# Designing a Minibinder Against an Actinomycete Phospholipase

The target is a phospholipase from Actinomycetes; the sequence used may be only one of its domains.

Target sequence: MADSLVLDIGGDIGALVIHTGPELDSAEIELSPVGFDHQRFHNQVHARHLPDGVRHNAVFPRVHAGEYRVWRDHDTVHGTVRIEGGQVAEYTW

Starting design, a 66-residue minibinder: SFLRRVLEFIRKDLGFGEEEARRLIESIIKDEAAYYLLLYAADEEDDEELFRSTIEFLVRYVRSQQ

Modelled complex:
Amino acid sequence: MADSLVLDIGGDIGALVIHTGPELDSAEIELSPVGFDHQRFHNQVHARHLPDGVRHNAVFPRVHAGEYRVWRDHDTVHGTVRIEGGQVAEYTW
Amino acid sequence: SFLRRVLEFIRKDLGFGEEEARRLIESIIKDEAAYYLLLYAADEEDDEELFRSTIEFLVRYVRSQQ
Repeated sequence: MADSLVLDIGGDIGALVIHTGPELDSAEIELSPVGFDHQRFHNQVHARHLPDGVRHNAVFPRVHAGEYRVWRDHDTVHGTVRIEGGQVAEYTW
Repeated sequence: SFLRRVLEFIRKDLGFGEEEARRLIESIIKDEAAYYLLLYAADEEDDEELFRSTIEFLVRYVRSQQ
């Protein structure tokens, strides 16, 4: 099997950046694996000050590869995103 | 400064030479998505485990793009 090198270097771990507008500043965004709606985790949207302007995003720096639901609120799905190992996925709110 | 701390970590803990470590930092800053992870680590600078794991991930990530 050709997957041993990936396991050795954490290839099953990716990251996710969720881009938002300023209206979600300081809001918490919840995720859960598809099929496991009760296994929620979250992170906060922060203003990021770049030379060319302000951006708003929530960063999830260490997430197991897989498909995730992005929650609009506790009961409402906003969408889904796929996270691949060793990659930084991006999702726009 | 935070970037000096990142350079020292890449050099000393991850074992890169200074020139390569500086090139890696430049690559992280130039990749917008990677840069947001770096900024996240900077905002949580007191969390040593988060800092180490995030910088390790970023180094692997930008090297995989080369």

Every structure and every judgment about binding in these notes was computed; none of it was measured in a laboratory.

## Alanine 33 to aspartate, tyrosine 36 to asparagine, leucine 37 to tyrosine

This mutant changed three positions on the binder's helix 3: alanine 33 to aspartate, tyrosine 36 to asparagine and leucine 37 to tyrosine. It came out far behind the starting design in the prediction, so the start remained the running best. In the start, Ala33 lay against the target's Val88 and Glu90, Tyr36 covered a broad patch from Val17 and His19 to Leu50 and Asn57, and Leu37 sat among Ala15, Val59 and Val88. The mutant's model gave no trustworthy placement, so its new contacts cannot be read. One likely factor is that the first two substitutions put polar or charged groups where nonpolar contact had been, though the three cannot be separated.

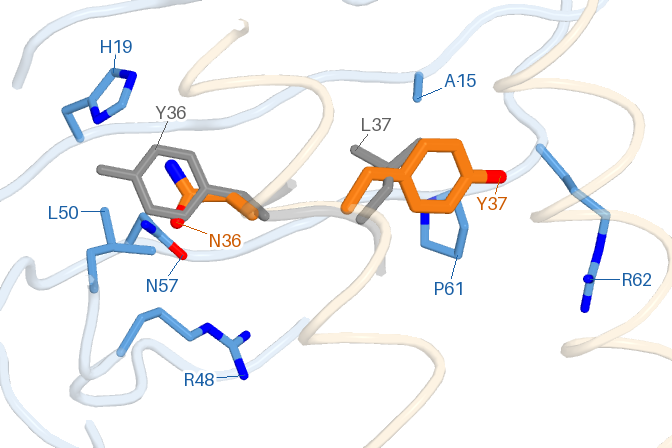
Tyrosine 36 to asparagine and leucine 37 to tyrosine, near target residues Ala15, His19, Leu50 and Asn57, with the old side chains in gray, the new ones in orange and the target's residues in blue. These views use one predicted model apiece and draw its polar contacts as dashes; the text goes by what most predictions agree on, which may be fewer bonds.

## Alanine 33 to lysine, leucine 39 to phenylalanine

Two helix 3 substitutions came next: alanine 33 to lysine and leucine 39 to phenylalanine. In the prediction the pair came out behind, and the running best did not change. Lys33 kept the contacts with the target's Val88 and Glu90 and added a side-chain hydrogen bond to the backbone of Val88. Phe39 rested on Arg48 and Leu50, which Leu39 had hardly met. Elsewhere, the binder's Tyr40 lost its hydrogen bond to the target's Asn43. That loss may have contributed, but the contacts do not settle the matter: more contact at both edited positions did not bring a better prediction.

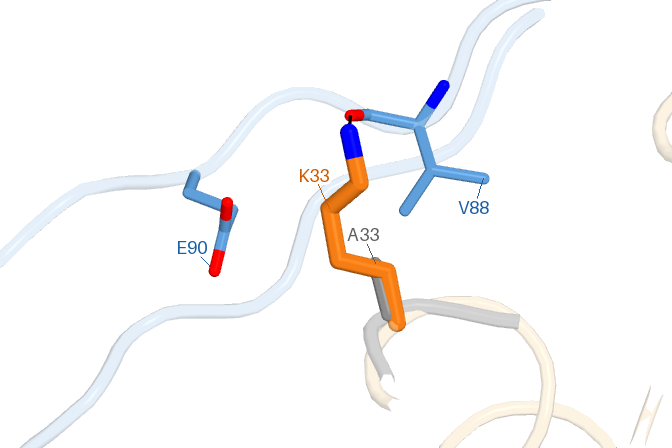
Alanine 33 to lysine, beside target residues Val88 and Glu90.

## Glutamate 32 to arginine, leucine 39 to methionine

Here glutamate 32 became arginine and leucine 39 became methionine, both on helix 3. This mutant came out ahead in the prediction and became the new running best. Glu32 had made only slight contact with the target's Arg55. Arg32 reached Leu50 and formed a salt bridge with Asp52, although it also sat close to the like-charged Arg55. Met39 gained contact with Arg48 and Leu50. The new charge pairing with Asp52 probably helped, but the two substitutions were made together and neither can claim the gain alone.

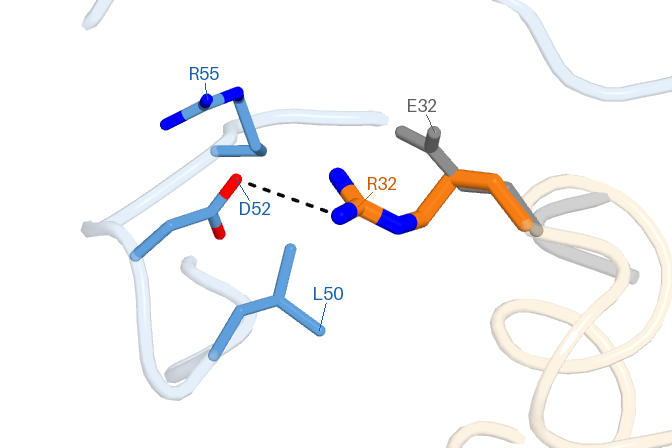
Glutamate 32 to arginine, near target residues Leu50, Asp52 and Arg55.

## Arginine 32 to valine, alanine 33 to tyrosine, leucine 37 to glutamate

This helix 3 mutant combined arginine 32 to valine, alanine 33 to tyrosine and leucine 37 to glutamate. Its prediction came out far behind the running best, which stayed in place. Before the change, Arg32 paired with the target's Asp52, Ala33 touched Val88, and Leu37 packed against Ala15, Val59 and Val88. Afterward the model was too uncertain for contacts to be assigned. A charged glutamate in place of Leu37 is a plausible problem, since its surroundings were nonpolar, but the other two substitutions may have mattered as much.

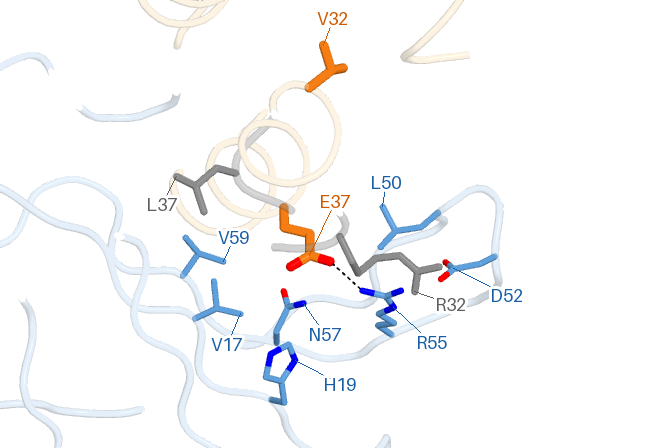
Arginine 32 to valine and leucine 37 to glutamate, near target residues Leu50, Asp52, Arg55 and Val59.

## Leucine 50 to methionine, phenylalanine 57 to leucine

The next two substitutions were on helix 4: leucine 50 to methionine and phenylalanine 57 to leucine. The pair came out ahead in the prediction, and both were carried into the running best. Met50 kept Leu50's contact with the target's Pro61. Leu57 held on to Gly14, Ala15 and Gly86 but gave up Val88. The binder's Ser64 gained a hydrogen bond to Gln87, while Tyr40 lost its bond to Asn43. Perhaps the smaller Leu57 suited the small residues around it better than the bulky phenylalanine, but the gain belongs to the pair.

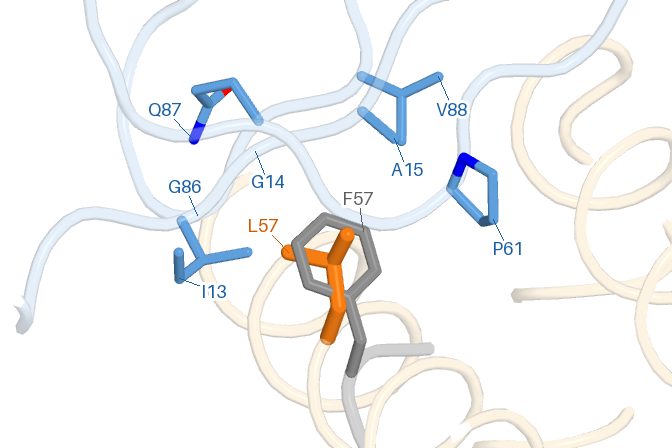
Phenylalanine 57 to leucine, near target residues Gly14, Ala15, Gly86 and Val88.

## Serine 53 to aspartate, leucine 57 to isoleucine

On helix 4, serine 53 became aspartate and leucine 57 became isoleucine. Far behind is where this mutant came out in the prediction, and the running best was kept. Asp53 gained a salt bridge with the target's Arg62, a residue Ser53 had scarcely met. Ile57, however, lost Gly14, Ala15 and Gly86 and touched Ile13 instead. The lost contacts at position 57 are the likelier reason, as the new charge pair was favorable on paper. A salt bridge gained at the rim did not rescue the design.

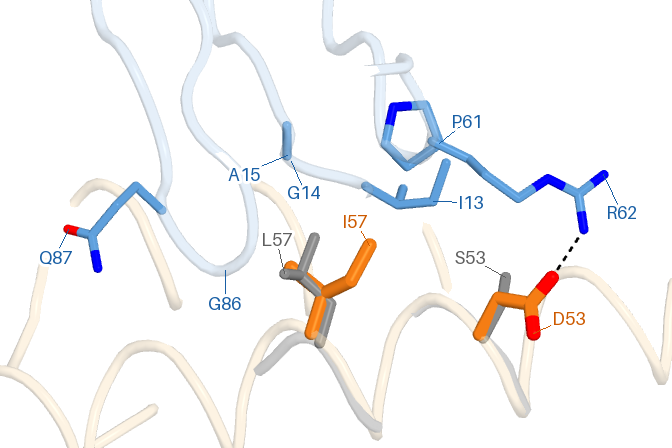
Leucine 57 to isoleucine and serine 53 to aspartate, near target residues Ile13, Ala15, Arg62 and Gly86.

## Threonine 54 to tyrosine, tyrosine 61 to histidine

Two more helix 4 positions changed: threonine 54 to tyrosine and tyrosine 61 to histidine. The prediction placed this mutant behind the running best, which was retained. Tyr54 packed against the target's Pro61, where Thr54 had made little contact. His61 still lay on Gln87 and Val88, and it added a side-chain hydrogen bond to the backbone of Val88 and a backbone-to-backbone one with Gly86. Yet Arg32 lost both Leu50 and its salt bridge with Asp52, and Leu37 moved from Ala15 toward Pro61. The local gains may have been outweighed by these losses on helix 3.

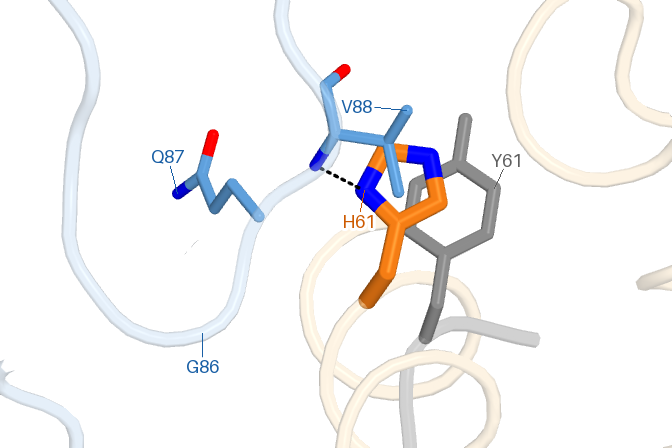
Tyrosine 61 to histidine, beside target residues Gly86, Gln87 and Val88.

## Arginine 32 to lysine, leucine 37 to tyrosine, leucine 57 to glycine

This mutant joined arginine 32 to lysine and leucine 37 to tyrosine on helix 3 with leucine 57 to glycine on helix 4. It came out far behind in the prediction and was not adopted. In the running best, Arg32 paired with the target's Asp52, Leu37 filled the space by Ala15, Val59 and Val88, and Leu57 covered Gly14, Ala15 and Gly86. No reliable pose emerged for the mutant. Glycine has no side chain to replace what Leu57 provided, which probably hurt, but the share due to each substitution is unknown.

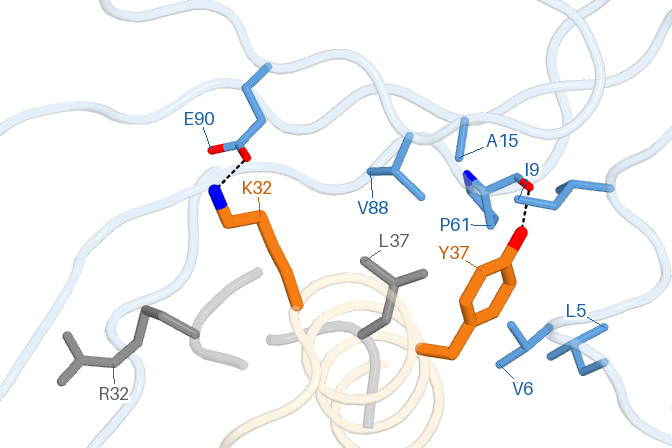
Leucine 37 to tyrosine and arginine 32 to lysine, near target residues Ile9, Ala15, Pro61 and Val88.

## Leucine 37 to isoleucine, arginine 60 to lysine

Leucine 37 on helix 3 became isoleucine, and arginine 60 on helix 4 became lysine. Neither ahead nor behind, this mutant came out about level in the prediction, and the running best stood. Ile37 exchanged the target's Ala15 for Val17 while keeping Val59 and Val88. Lys60 settled on Gly86, which Arg60 had only grazed, and Tyr40 regained its hydrogen bond to Asn43. The near-tie is reasonable, since isoleucine is as nonpolar as leucine and lysine keeps arginine's positive charge.

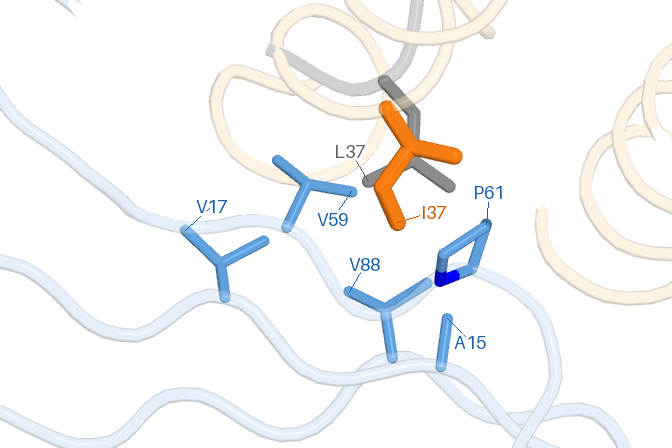
Leucine 37 to isoleucine, among target residues Ala15, Val17, Val59 and Val88.

## Arginine 32 to tyrosine, leucine 37 to valine

Both substitutions here were on helix 3: arginine 32 to tyrosine and leucine 37 to valine. Again the prediction came out roughly even, and the running best was left unchanged. Tyr32 had no lasting contact with the target, so the links to Leu50 and Asp52 were gone. Val37 kept only Val59 of Leu37's three partners, while Tyr40 once more bonded to Asn43. That bond may have offset some of the losses. The result also suggests that the salt bridge from Arg32 was not essential to the prediction.

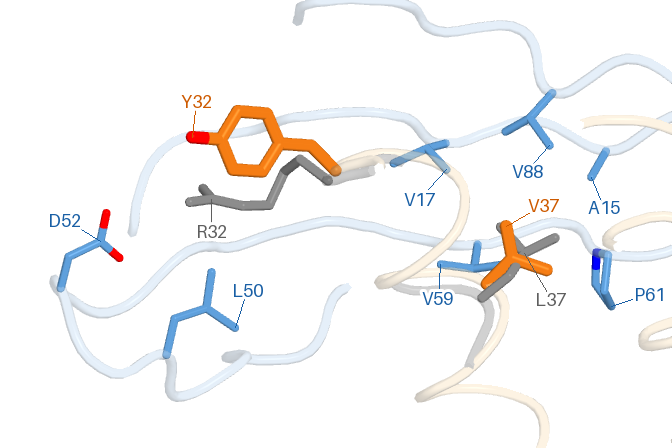
Leucine 37 to valine and arginine 32 to tyrosine, near target residues Ala15, Leu50, Asp52 and Val59.

## Tyrosine 36 to asparagine, methionine 39 to glutamine

Tyrosine 36 to asparagine returned, this time with methionine 39 to glutamine, both on helix 3. The prediction came out far behind the running best, which was kept. Asn36 gained a hydrogen bond to the target's Asn57 but touched only Val17 otherwise, losing His19, Arg48, Leu50 and Arg55. Gln39 still reached Arg48 and Leu50. Arg32 also lost Leu50 and its salt bridge. The small polar Asn36 probably could not make up for the surface that tyrosine had covered, though Gln39 may have added to the cost.

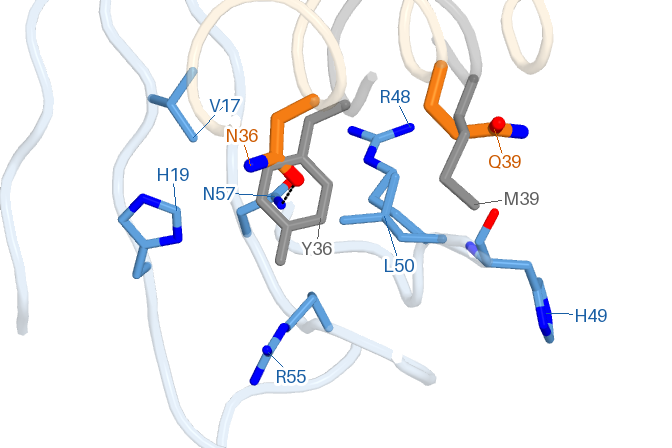
Tyrosine 36 to asparagine and methionine 39 to glutamine, near target residues Val17, His19, Arg48, Leu50 and Asn57.

## Tyrosine 35 to phenylalanine, leucine 37 to phenylalanine

Two phenylalanines were placed on helix 3, replacing tyrosine 35 and leucine 37. By a large margin, this mutant came out behind in the prediction, and the running best held. Phe35 still packed on the target's Leu50, but Phe37 traded Val59 and Val88 for Pro61 while keeping Ala15. The whole binder was also modelled in a different pose. Phenylalanine's extra bulk at position 37 may have forced that shift, though the change at position 35 cannot be excluded.

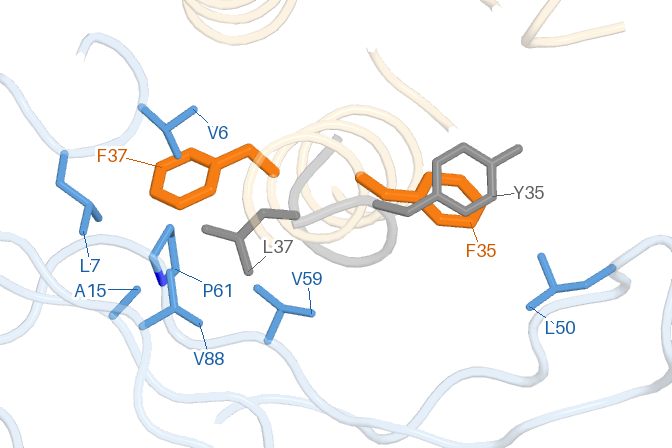
Leucine 37 to phenylalanine and tyrosine 35 to phenylalanine, near target residues Ala15, Leu50, Val59 and Val88.

## Alanine 33 to glycine, methionine 50 to glutamine

This mutant paired alanine 33 to glycine on helix 3 with methionine 50 to glutamine on helix 4. It came out far behind in the prediction, leaving the running best as it was. Ala33 had rested on the target's Glu90; Gly33 made only fleeting contact there. Gln50 stayed on Pro61, but with a polar side chain. Farther along, Leu37 left Val59 and Val88 for Pro61, and Arg32 lost Leu50. Taking away even a small side chain at position 33 may have loosened the fit, but the glutamine is an equally open suspect.

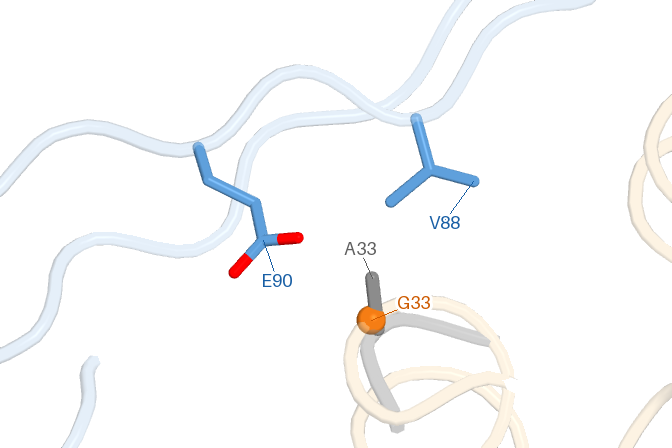
Alanine 33 to glycine, beside target residues Val88 and Glu90.

## Tyrosine 36 to phenylalanine, leucine 57 to alanine

Tyrosine 36 on helix 3 became phenylalanine, and leucine 57 on helix 4 became alanine. Compared with the running best, the mutant came out far behind in the prediction and was dropped. Tyr36 had spanned the target's Val17, His19, Arg48, Leu50, Arg55 and Asn57, and Leu57 had covered Gly14, Ala15 and Gly86. The new model was not dependable enough to show what replaced them. Alanine's smaller side chain probably left part of Leu57's site uncovered; whether losing tyrosine's hydroxyl also mattered cannot be told.

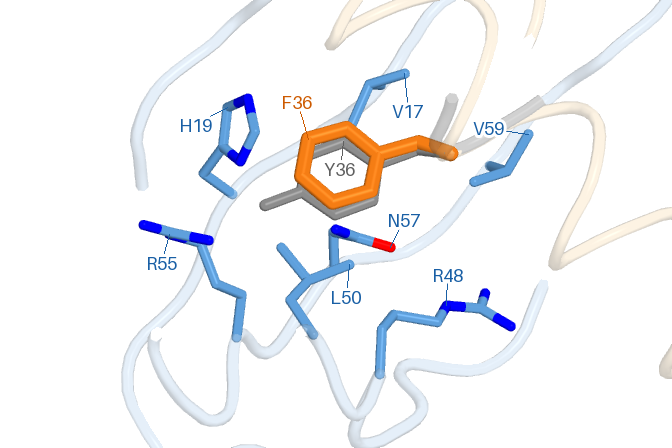
Tyrosine 36 to phenylalanine, near target residues Val17, His19, Leu50, Arg55 and Asn57.

## Methionine 50 to tryptophan, serine 64 to tyrosine, glutamine 65 to histidine

Three helix 4 substitutions were combined: methionine 50 to tryptophan, serine 64 to tyrosine and glutamine 65 to histidine. The prediction had this mutant coming out far behind, so the running best remained. Trp50 kept the target's Pro61 and added Arg62. Tyr64 lost Ser64's hydrogen bond to Gln87, and His65 brushed Gln87 much as Gln65 had. One lost hydrogen bond seems too little to account for so large a drop, and the contacts offer no fuller explanation.

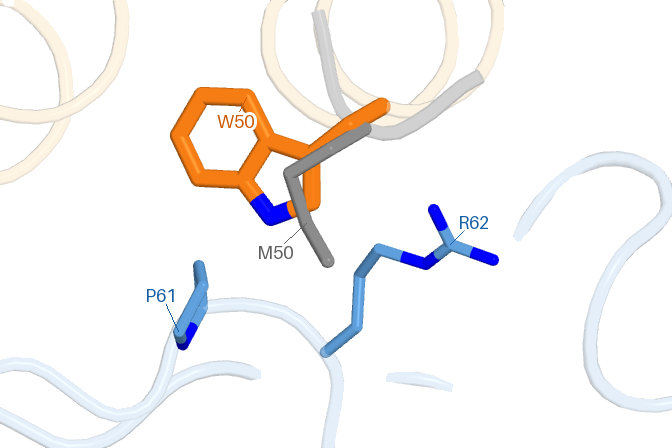
Methionine 50 to tryptophan, beside target residues Pro61 and Arg62.

## Leucine 37 to methionine, methionine 39 to lysine, serine 53 to aspartate

Leucine 37 to methionine and methionine 39 to lysine, on helix 3, were joined by serine 53 to aspartate on helix 4. Once more the prediction came out far behind, and nothing was carried forward. Met37 kept the target's Ala15 and Val88 but swapped Val59 for Pro61. Lys39 held Leu50 and lost Arg48, while Asp53 again formed a salt bridge with Arg62. Placing a positive lysine near the positive Arg48 was probably unfavorable, though the other substitutions may share the blame.

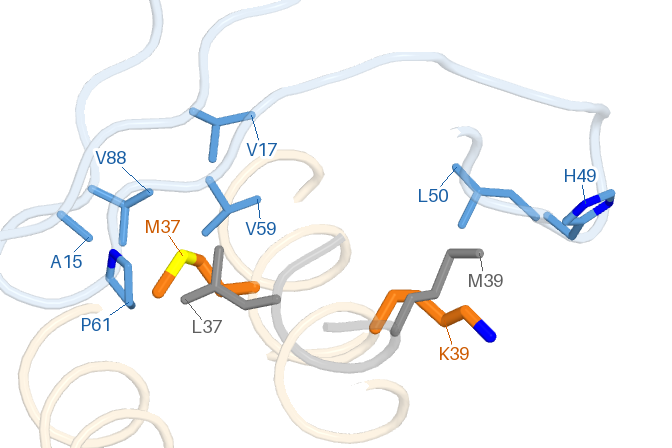
Leucine 37 to methionine and methionine 39 to lysine, near target residues Ala15, Leu50, Val59 and Val88.

## Arginine 32 to aspartate, tyrosine 40 to leucine

On helix 3, arginine 32 became aspartate and tyrosine 40 became leucine. The mutant came out behind in the prediction, and the running best was retained. Asp32 found no stable partner on the target, ending the salt bridge with Asp52. Leu40 still packed on Val59 and Pro61, but leucine cannot form the side-chain hydrogen bond to Asn43 that Tyr40 made in some models. Tyr36 also lost His19. Reversing the charge near Asp52 likely did not help, but the two substitutions remain entangled.

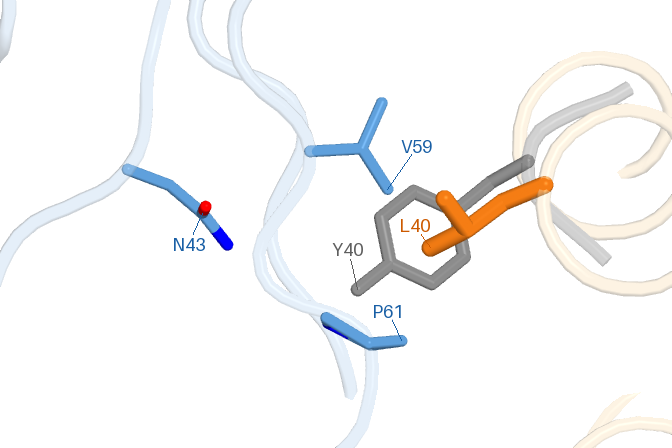
Tyrosine 40 to leucine, beside target residues Asn43, Val59 and Pro61.

## Tyrosine 36 to isoleucine, methionine 50 to leucine, threonine 54 to valine

This mutant combined tyrosine 36 to isoleucine on helix 3 with methionine 50 to leucine and threonine 54 to valine on helix 4. It came out ahead in the prediction and replaced the running best. Ile36 kept the target's Val17, Leu50 and Asn57 but let go of His19, Arg48 and Arg55. Leu50, the starting residue restored, stayed on Pro61, and Val54 met Pro61 only lightly, as Thr54 had. Tyr35 gained Pro51, Tyr40 bonded to Asn43 again, and Leu37 gave up Val59 and Val88 for Pro61. The regained hydrogen bond may have helped, but the gain cannot be assigned to any one substitution.

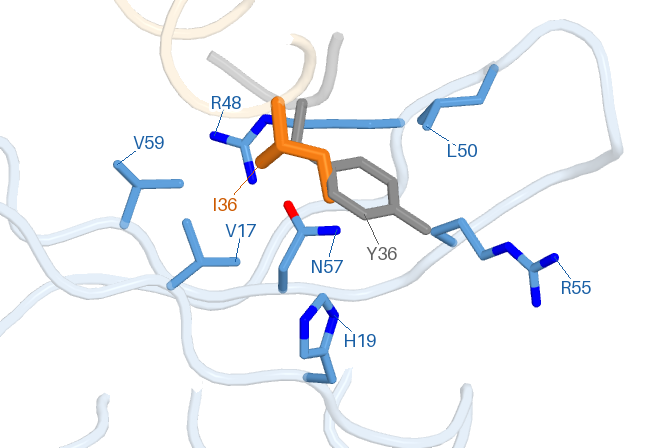
Tyrosine 36 to isoleucine, near target residues Val17, His19, Leu50, Arg55 and Asn57.

## The overall best design

That last mutant was the best of the series, predicted to be far better than the start, with a confidently modelled interface. It differed from the start at five positions: Arg32, Ile36, Met39, Val54 and Leu57.

Best design: SFLRRVLEFIRKDLGFGEEEARRLIESIIKDRAAYILLMYAADEEDDEELFRSVIELLVRYVRSQQ

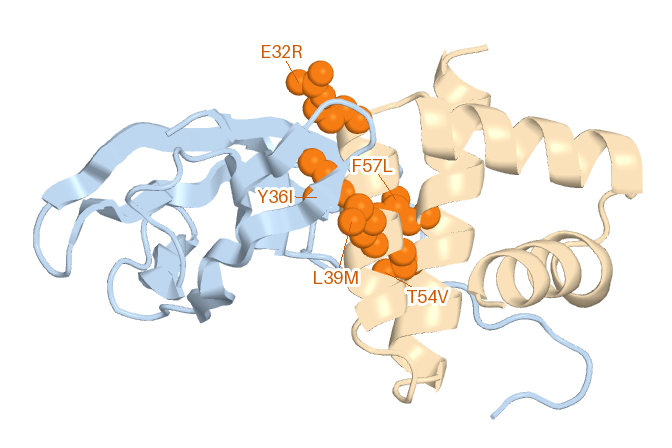
The whole final complex, with the target in pale blue, the binder in pale orange and the side chains that differ from the start shown as orange spheres.

## What this target wants from a binder

The predictions favor a mostly nonpolar face on helices 3 and 4, with a few polar contacts around it. Most substitutions were tested in combination, so these lessons are tendencies.

At position 37, facing the target's Ala15 and nearby valines or Pro61, they favor leucine, with isoleucine and valine about as good. Mutants with tyrosine, phenylalanine, methionine or glutamate there all fell far behind. At position 57, beside Gly14, Ala15 and Gly86, leucine appeared in the gains, while isoleucine, alanine and glycine appeared only in large losses.

Position 36 accepted tyrosine and then isoleucine, each touching Val17, Leu50 and Asn57. Asparagine failed in both of its mutants; phenylalanine's failure came alongside alanine 57. Position 33 is best left as alanine, since aspartate, lysine, tyrosine and glycine all came with losses.

Near Leu50, methionine 39 was part of a gain, whereas phenylalanine, glutamine and lysine there were not. Against Pro61, position 50 suited leucine or methionine; glutamine and tryptophan came with large losses. Tyrosines 35, 40 and 61 are worth keeping, as every mutant that replaced one fell behind.

Arginine 32 entered with a gain, yet tyrosine in its place came out about even, and the best design no longer shows the salt bridge with Asp52. Its charge is therefore a modest asset at most. Likewise, aspartate 53 paired with Arg62 in two mutants that both fell far behind. The predictions favor securing the nonpolar fit first, and not counting on an added salt bridge or hydrogen bond to repair a poor one.